# Editing a nanobody against a plant ADP-ribosyl cyclase

The target is ADP-ribosyl cyclase/cyclic ADP-ribose hydrolase from Pentapetalae.

Target sequence: MATPIETPKASNSSSEFKFNYDIFLSFRGLDTRKKFTDHLYHALNRAGFRTFRDDDEIRRSENINSELQRAIKYSKMSLIVFSEDYASSNACLFEVQTILEHCKKSDHFILPVFYDVDPGRVKEQARDLEKKDSSEKTKGRSAALKEVASMAGMVLQNQEDG

Starting nanobody, numbered sequentially along the chain: QVQLVESGGGMVQPGGSLRLSCAASGFDLRFGQMSWVRRAPGKGPEWVSTIIAVLDTTDYADSVKGRFTISRDNAKNTLYLQMNSLKPEDTALYYCAKDRNYNGKKYAYWGQGTQVTVSS

Here is the predicted structure of the unmutated complex.
Amino acid sequence: MATPIETPKASNSSSEFKFNYDIFLSFRGLDTRKKFTDHLYHALNRAGFRTFRDDDEIRRSENINSELQRAIKYSKMSLIVFSEDYASSNACLFEVQTILEHCKKSDHFILPVFYDVDPGRVKEQARDLEKKDSSEKTKGRSAALKEVASMAGMVLQNQEDG
Amino acid sequence: QVQLVESGGGMVQPGGSLRLSCAASGFDLRFGQMSWVRRAPGKGPEWVSTIIAVLDTTDYADSVKGRFTISRDNAKNTLYLQMNSLKPEDTALYYCAKDRNYNGKKYAYWGQGTQVTVSS
């Protein structure tokens, strides 16, 4: 067998992930208060949307990235909760780039939610990444942040209720 | 293929009502952002209303607030626009549109439209 790329590395039950989720929920666990994302997660499930809640602290094995890519691929949409420290997480940067690439190839819907940040602040953080590191990898992640931050979405500027 | 088919237009007197329908196929309305857009004679597209079904949020142009209501029926995969207290300036070709943010075009898919004519 000269085609090892065809063989899944993590799980042999590849069809199980085709129908697992309606919504991929991306967020920075340490930055986004768990109260908000917990409320959002439960509200989505109560409305009948099976939601994958990605915590950027889940796993460090290489098989985790392939499972995230499959979760994104088979979700109907991604809901991305931007927060002050979202762009400081390499896991979150991988996710936003993967989500955007999938969206360009399919009818995957992206809905950004700006929690305690505005789109301009997220774009500024993207530019700051490039100032610190001019690699092609960082340029791609910065471009992905800028593009998603420019999409129509929701801005939650007022947190008096928390 | 994404297809959007509008219907329900017609001629109505000022103050009357119409309900427009938009039958969607090729995608699930629950996972998208849908809009009603209209084109009056000799004018470009004018945004009317938007719904984001997953968050159940709606928004309206100032010119139609309080008179128009956007809604959907998920089981029929159909978008609606209830138009009340119609005025002559509401005369236009009405389109439903599916937003597509990633390609730089807000309304990447729309149908042929349905004509609404408000005259005495």

All structures and binding outcomes here are computational predictions, and none has been measured.

## CDR3 and the neighboring loops

Round 1 makes the edit D99→A in the nanobody's CDR3, where the aspartate has no lasting contact with the target. The variant ranks about the same as the starting design, which remains the incumbent. The alanine does not engage the target either, so the negative charge here seems to matter little.

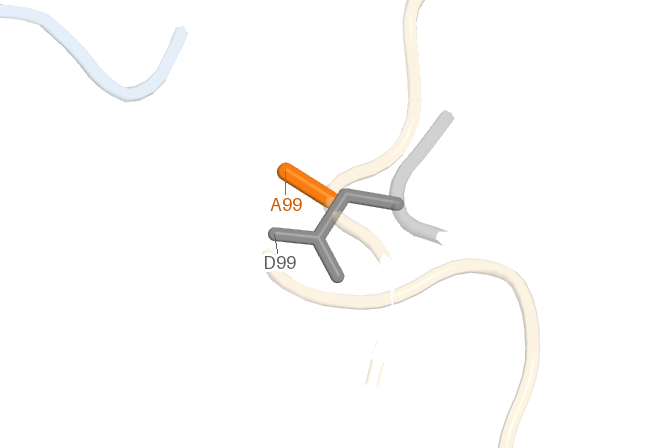
Binder edit D99→A, with the old side chain gray and the new one orange; target residues, blue in these close-ups, are too distant to appear here. Each close-up shows one of several predicted models, with close polar atoms joined by dashes; the text counts only contacts that most of the models share.

Round 2 edits all three binding loops with G32→F/I52→F/N101→V. In the incumbent, G32 of CDR1 grazes target F109, I52 of CDR2 rests against target L111, and N101 of CDR3 brushes target I110, M151 and A152.

The variant ranks far worse and is set aside. It cannot be placed on the target with confidence, so there are no new contacts to inspect. Phenyl rings in place of glycine and isoleucine may crowd the interface, but no single edit can be blamed.

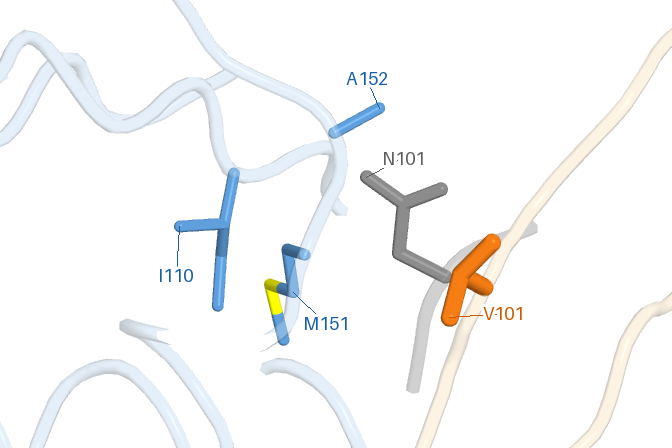
Binder edit N101→V, shown with target I110, M151 and A152.

Round 3 tries R100→N, replacing a CDR3 arginine that has no regular partner on the target. The modelled interaction is essentially unchanged, and the incumbent stays. The shorter, neutral asparagine finds no partner either, suggesting that arginine's length and charge contribute little in this pose.

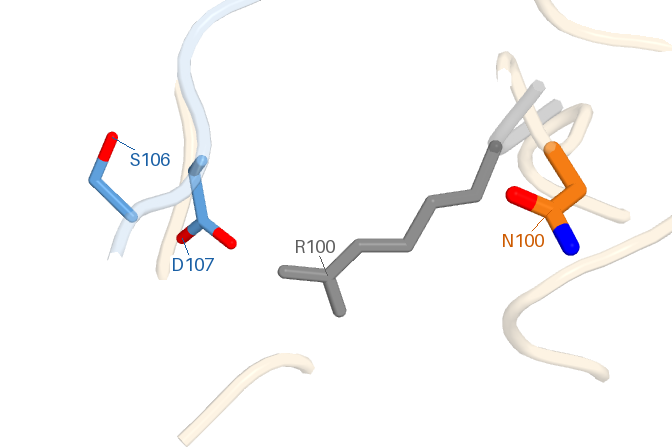
Binder edit R100→N, shown with target S106 and D107.

Round 4 combines R30→D/I52→P/L55→G/R100→Y. Binder R30 in CDR1 lies against target F49. In CDR2, I52 meets target L111, and L55 covers target L111 and M154. Binder R100 has no steady contact.

These edits are expected to reduce affinity sharply and are dropped. No reliable pose emerges. A plausible cause is the loss of hydrophobic packing in CDR2, since glycine removes a side chain and proline constrains the backbone, though the charge reversal at binder position 30 could also contribute.

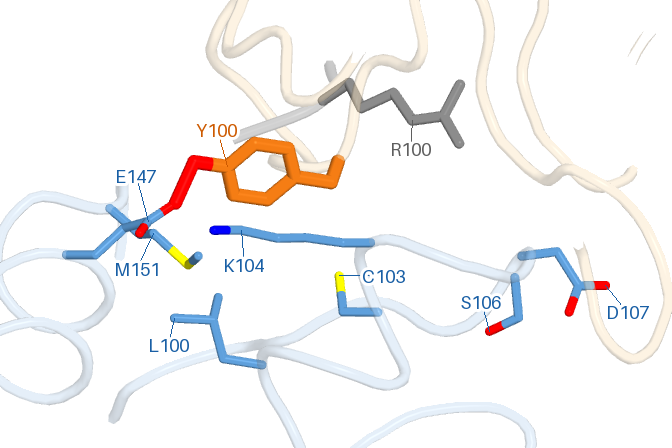
Binder edit R100→Y, shown with target residues including C103, K104, D107 and E147.

## CDR1 and the patch around target F49 and M77

Round 5 introduces F27→Y/F31→Y/V54→T/N101→T. Binder F31 sits against target D22, F49, K76 and M77, and binder V54 shares the F49 and M77 surface. Binder F27 has no persistent contact, while N101 only skims the target.

The modelled interaction gets weaker, so the starting design is kept. Binder Y31 retains the ring's contacts and adds a hydrogen bond to target D22, and T54 still meets target F49 and M77. Binder Y27 stays unengaged and T101 remains marginal. The contacts do not readily explain the decline, although threonine's hydroxyl may be costly to bury against a nonpolar patch.

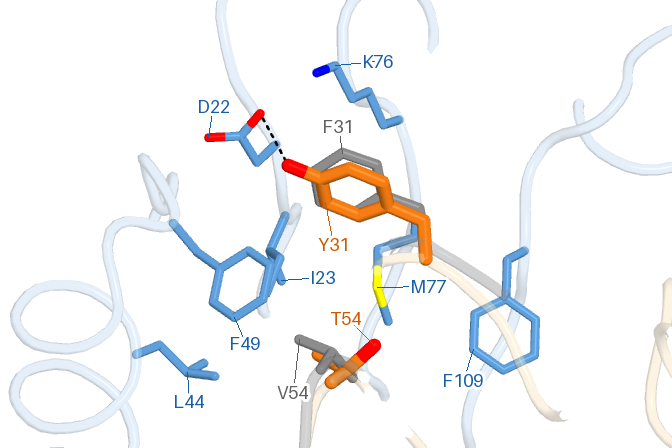
Binder edits F31→Y/V54→T, shown with target residues including D22, F49, K76 and M77.

Round 6 stays within CDR1 with F27→N/F31→N/Q33→I. Beforehand, binder F27 has no steady partner, F31 occupies the patch around target F49, and Q33 leans on target F109.

This variant ranks lower and is not carried forward. Its pose shifts, with binder N31 keeping target K76 and M77 but losing D22 and F49. Binder I33 still meets target F109, and N27 grazes target D107. Elsewhere, binder D28 forms a salt bridge with target K76 but approaches the target's like-charged D22. Binder L55 gains target V113, while binder I52 and Y102 lose target L111 and C103, respectively. Removing the ring at position 31 is a plausible cost, but the edits cannot be separated.

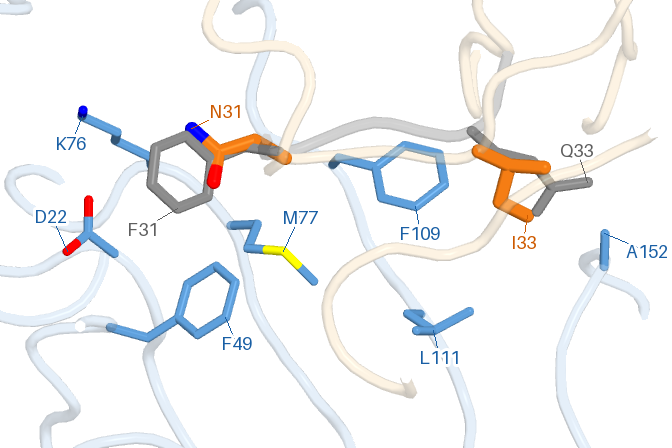
Binder edits F31→N/Q33→I, shown with target residues including F49, K76, M77 and F109.

Round 7 tests F31→Y alone, adding a hydroxyl to the ring that touches target D22, F49, K76 and M77. Predicted affinity stays about level, and the incumbent keeps its phenylalanine.

Tyrosine preserves the packing and again forms a hydrogen bond to target D22. Polar groups must give up water to pair with each other, which may be why the bond brings no clear gain. The result also suggests that the decline in round 5 involves the other edits.

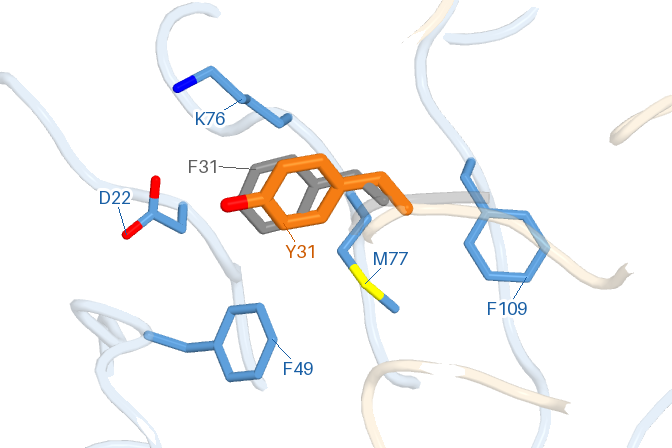
Binder edit F31→Y, shown with target D22, F49, K76, M77 and F109.

## CDR3 and the target strand at I110

Round 8 applies D99→A/N101→Q/K105→P. Of these CDR3 residues, only N101 reaches the target, lightly touching its I110, M151 and A152. The modelled interaction gets stronger, and the variant becomes the incumbent with all three edits.

Binder Q101 now packs against target C103, F109 and I110 and forms a hydrogen bond to the backbone of I110. Glutamine is one methylene longer than asparagine, which probably brings its amide within reach of the strand. Binder A99 and P105 make no steady contact, and D99→A was neutral alone. Q101 is therefore the likeliest contributor, though proline could help by stiffening the loop.

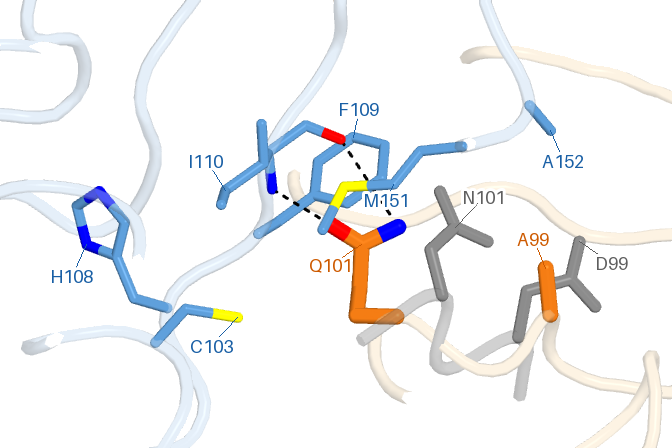
Binder edits N101→Q/D99→A, shown with target residues including C103, F109 and I110.

Round 9 makes F31→L/Q101→Y/Y102→H. In the new incumbent, F31 covers the patch around target F49, and Q101 holds the backbone of target I110. Binder Y102 lies against target K104 and E147, with a hydrogen bond to the lysine.

The variant ranks far lower and is discarded. Binder L31 keeps the same partners, but Y101 packs against target C103 and M151 without touching the strand. Binder H102 retains the packing and loses the hydrogen bond. Target D107 gains a salt bridge from binder R100 and a hydrogen bond from binder Y109, which apparently cannot compensate. Losing the hold on the strand may be the main cost.

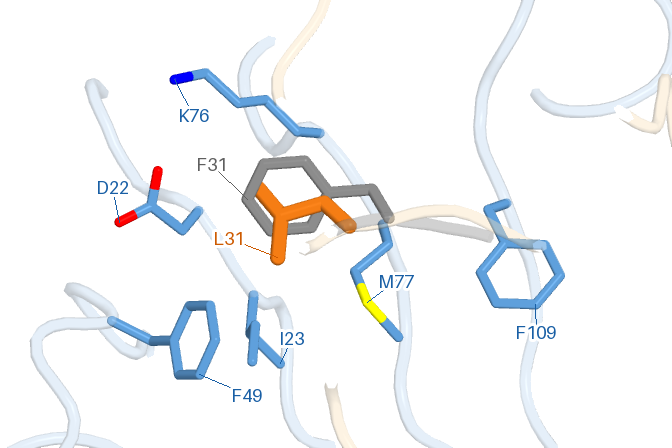
Binder edit F31→L, shown with target residues including D22, F49, K76 and M77.

## CDR1 and CDR2 over target F109 and L111

Round 10 brings in aromatic side chains with G32→Y/V54→W/L55→W. Binder G32 just reaches target F109, V54 rests on target F49 and M77, and L55 meets target L111 and M154.

The modelled interaction gets much weaker, leaving the incumbent in place. The prediction offers no dependable pose. As in round 2, the added bulk may exceed the available room, or the loop may need glycine's flexibility at position 32.

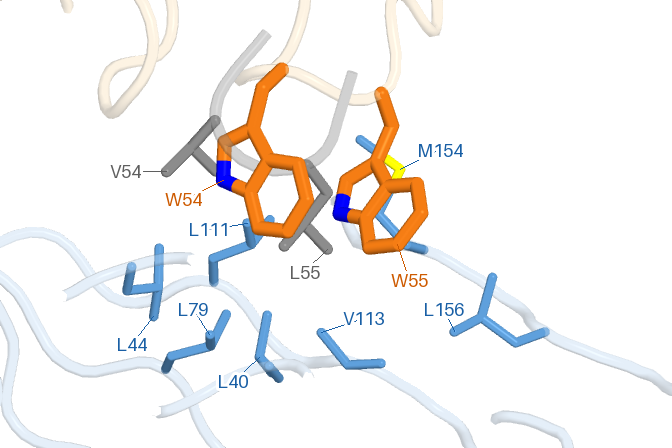
Binder edits V54→W/L55→W, shown with target residues including L79, L111, V113 and M154.

Round 11 tries R30→Y/G32→R/L55→D. The outgoing arginine lies against target F49, the glycine brushes target F109, and the leucine sits on target L111 and M154.

A large loss of affinity is predicted, and the edits are dropped. Again the binder has no trustworthy placement. Aspartate would face a hydrophobic surface with little to offset its charge, and arginine may not fit where glycine was. Either could account for the result.

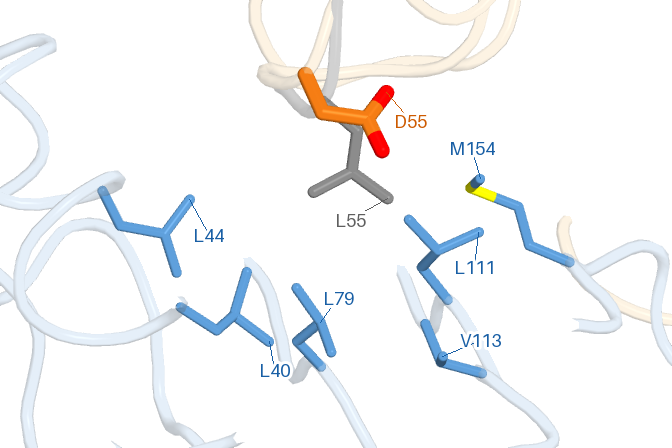
Binder edit L55→D, with the variant overlaid on the earlier design's pose, near target residues including L111, V113 and M154.

Round 12 takes Q33→I on its own, replacing the glutamine that leans on target F109. The edit is expected to enhance affinity and joins the incumbent.

Binder I33 keeps target F109 and also reaches target A152. Binder F31 gains contact with target F109, and binder Y102 forms hydrogen bonds to the backbone of target C103 and K104. A compact, branched hydrocarbon probably suits this nonpolar spot better than an amide does. The same edit was part of the lower-ranking variant in round 6, a reminder that a combination can hide a useful change.

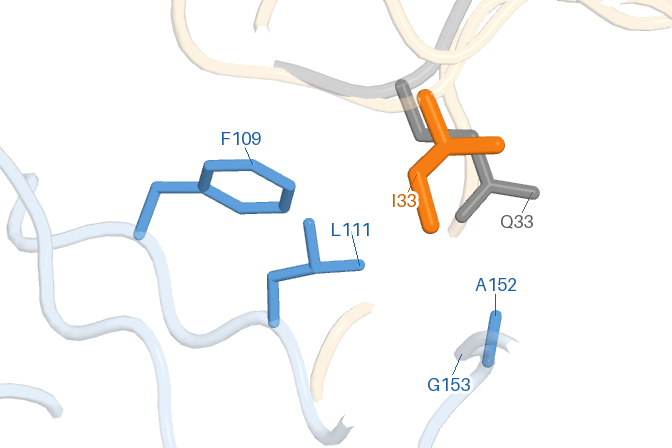
Binder edit Q33→I, shown with target F109, L111, A152 and G153.

Round 13 combines F31→Y/G32→Y/I33→D/Q101→V. Each outgoing residue touches target F109, the glycine only faintly. Binder F31 also covers the patch around target F49, I33 meets target A152, and Q101 bonds to the backbone of target I110.

The incumbent stays, as this variant ranks far worse. Without a credible pose, the explanation rests on chemistry: aspartate brings charge to a nonpolar site, tyrosine may crowd position 32, and valine's side chain cannot form a hydrogen bond. F31→Y, neutral by itself earlier, is the least likely cause.

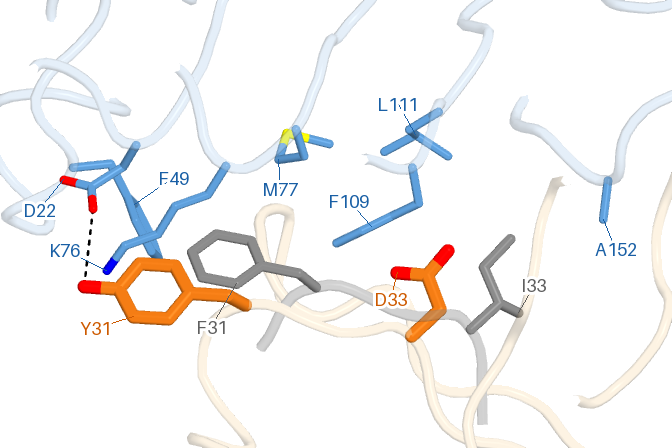
Binder edits F31→Y/I33→D, shown with target residues including D22, F49, F109 and A152.

Round 14 introduces I33→L/V54→T/L55→K. Binder I33 contacts target F109 and A152, V54 contacts target F49 and M77, and L55 contacts target L111. The set is expected to reduce affinity greatly and is not kept.

The pose shifts, and neither T54 nor K55 of the binder stays in touch with the target. Binder L33 retains only target F109. Binder F31 loses that same partner and Y102 loses its bonds to the target backbone, although Q101 gains packing against target I110. Making CDR2 more polar probably loosens its hold on the hydrophobic surface, and leucine's different shape may add to the cost.

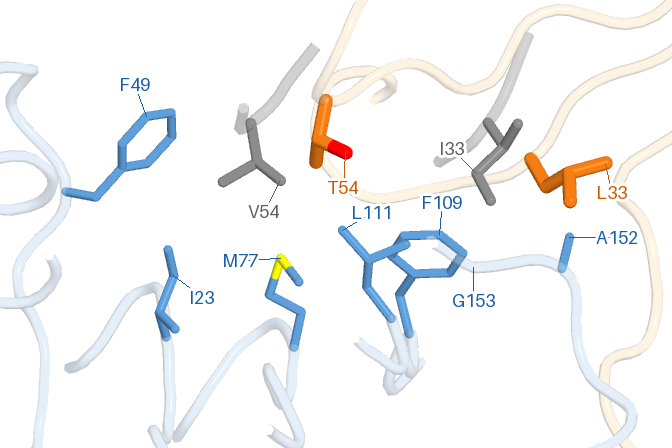
Binder edits I33→L/V54→T, shown with target residues including F49, M77, F109 and A152.

## CDR3 beside target C103 and K104

Round 15 makes R30→L/I33→Y/Q101→V. Binder R30 rests on target F49, close to the positive charge of target K76. Binder I33 covers target F109 and A152, while Q101 touches target F109 and bonds to the backbone of target I110.

The modelled interaction is far weaker, and the incumbent is unchanged. Much packing survives: binder L30 meets target F49, Y33 meets target F109, A152 and G153, and V101 meets target C103 and F109. Binder K106 also gains target A152. However, the hydrogen bond to target I110 disappears, as do binder Y102's backbone bonds and its packing against target C103. Losing glutamine's bond would fit rounds 9 and 13, though the larger ring at position 33 may also matter.

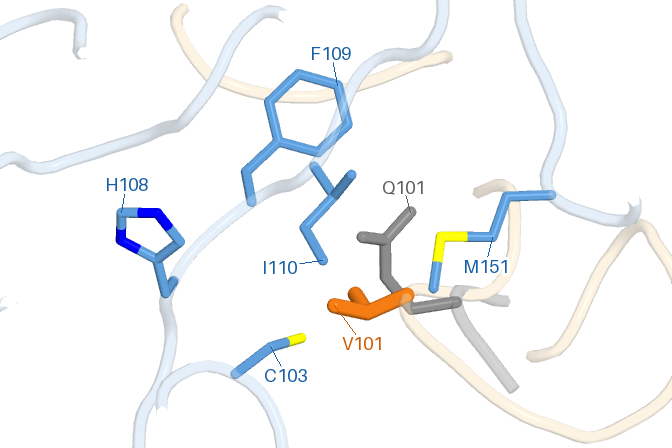
Binder edit Q101→V, shown with target C103, H108, F109, I110 and M151.

Round 16 applies L29→I/A53→P/Y102→D/Y107→S. Among these binder residues, only Y102 steadily engages the target, packing against its C103 and K104 and bonding to their backbone. The variant ranks higher and becomes the incumbent.

None of the new side chains makes a lasting contact, so the tyrosine's interactions are lost. Elsewhere, binder I33 gains target L111, A99 gains target F109, and Q101 packs against target I110, while binder F31 leaves target F109. Contacts at the edited positions do not explain the improvement. The loops may settle more closely onto the target strand, but no individual edit can take the credit.

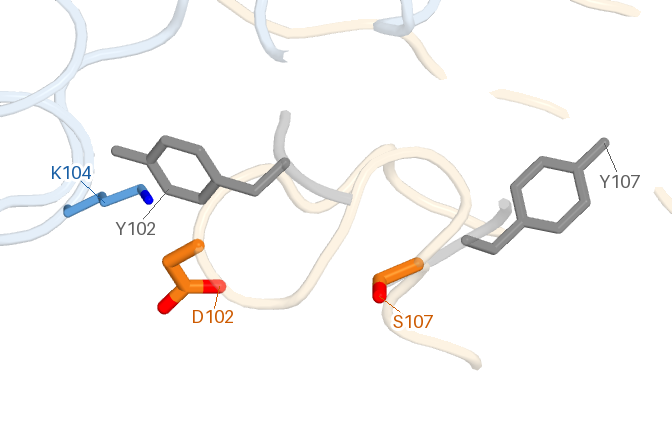
Binder edits Y102→D/Y107→S, with the earlier binder overlaid on the variant's pose, shown with target K104.

## The interface as a whole

The round 16 design is the best overall and ranks far better than the start, with a confidently predicted interface. It carries L29→I/Q33→I/A53→P/D99→A/N101→Q/Y102→D/K105→P/Y107→S.

Final nanobody: QVQLVESGGGMVQPGGSLRLSCAASGFDIRFGIMSWVRRAPGKGPEWVSTIIPVLDTTDYADSVKGRFTISRDNAKNTLYLQMNSLKPEDTALYYCAKARQDNGPKSAYWGQGTQVTVSS

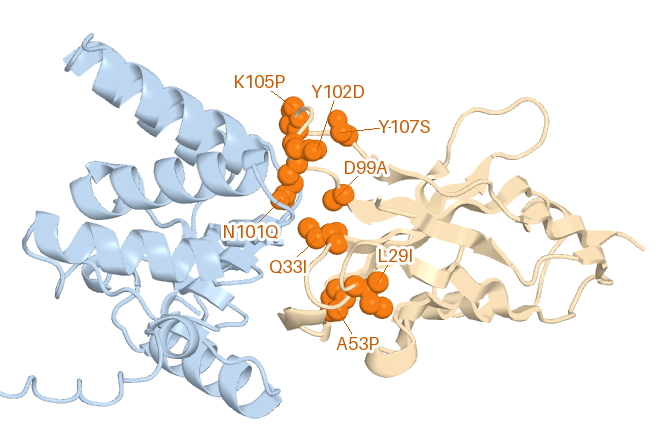
The final complex, with the target pale blue, the binder pale orange and the side chains that differ from the start as orange spheres.

The predictions favor a binder that covers the target's hydrophobic surface with closely fitting side chains. At binder position 31, phenylalanine or tyrosine suits the patch around target F49 and M77, with binder R30 alongside. At position 33 they favor isoleucine against target F109, L111 and A152, the only gain isolated by a single edit. In CDR2, medium-sized aliphatic residues appear best: V54 against target I23, F49 and M77, and I52 and L55 against target L111.

In CDR3, the predictions favor glutamine at position 101, where it can bond to the backbone of target I110. Binder A99 and P105 add packing against target F109 and S150, respectively, while the contacts of binder Y102 appear dispensable in the final setting.

The changes to avoid are large residues at binder position 32, bulky aromatics or polar groups at 52, 54 and 55, charge at 33, and loss of the ring at 31 or the glutamine at 101. Each of these cautions is inferred from combined edits, so its individual weight remains uncertain.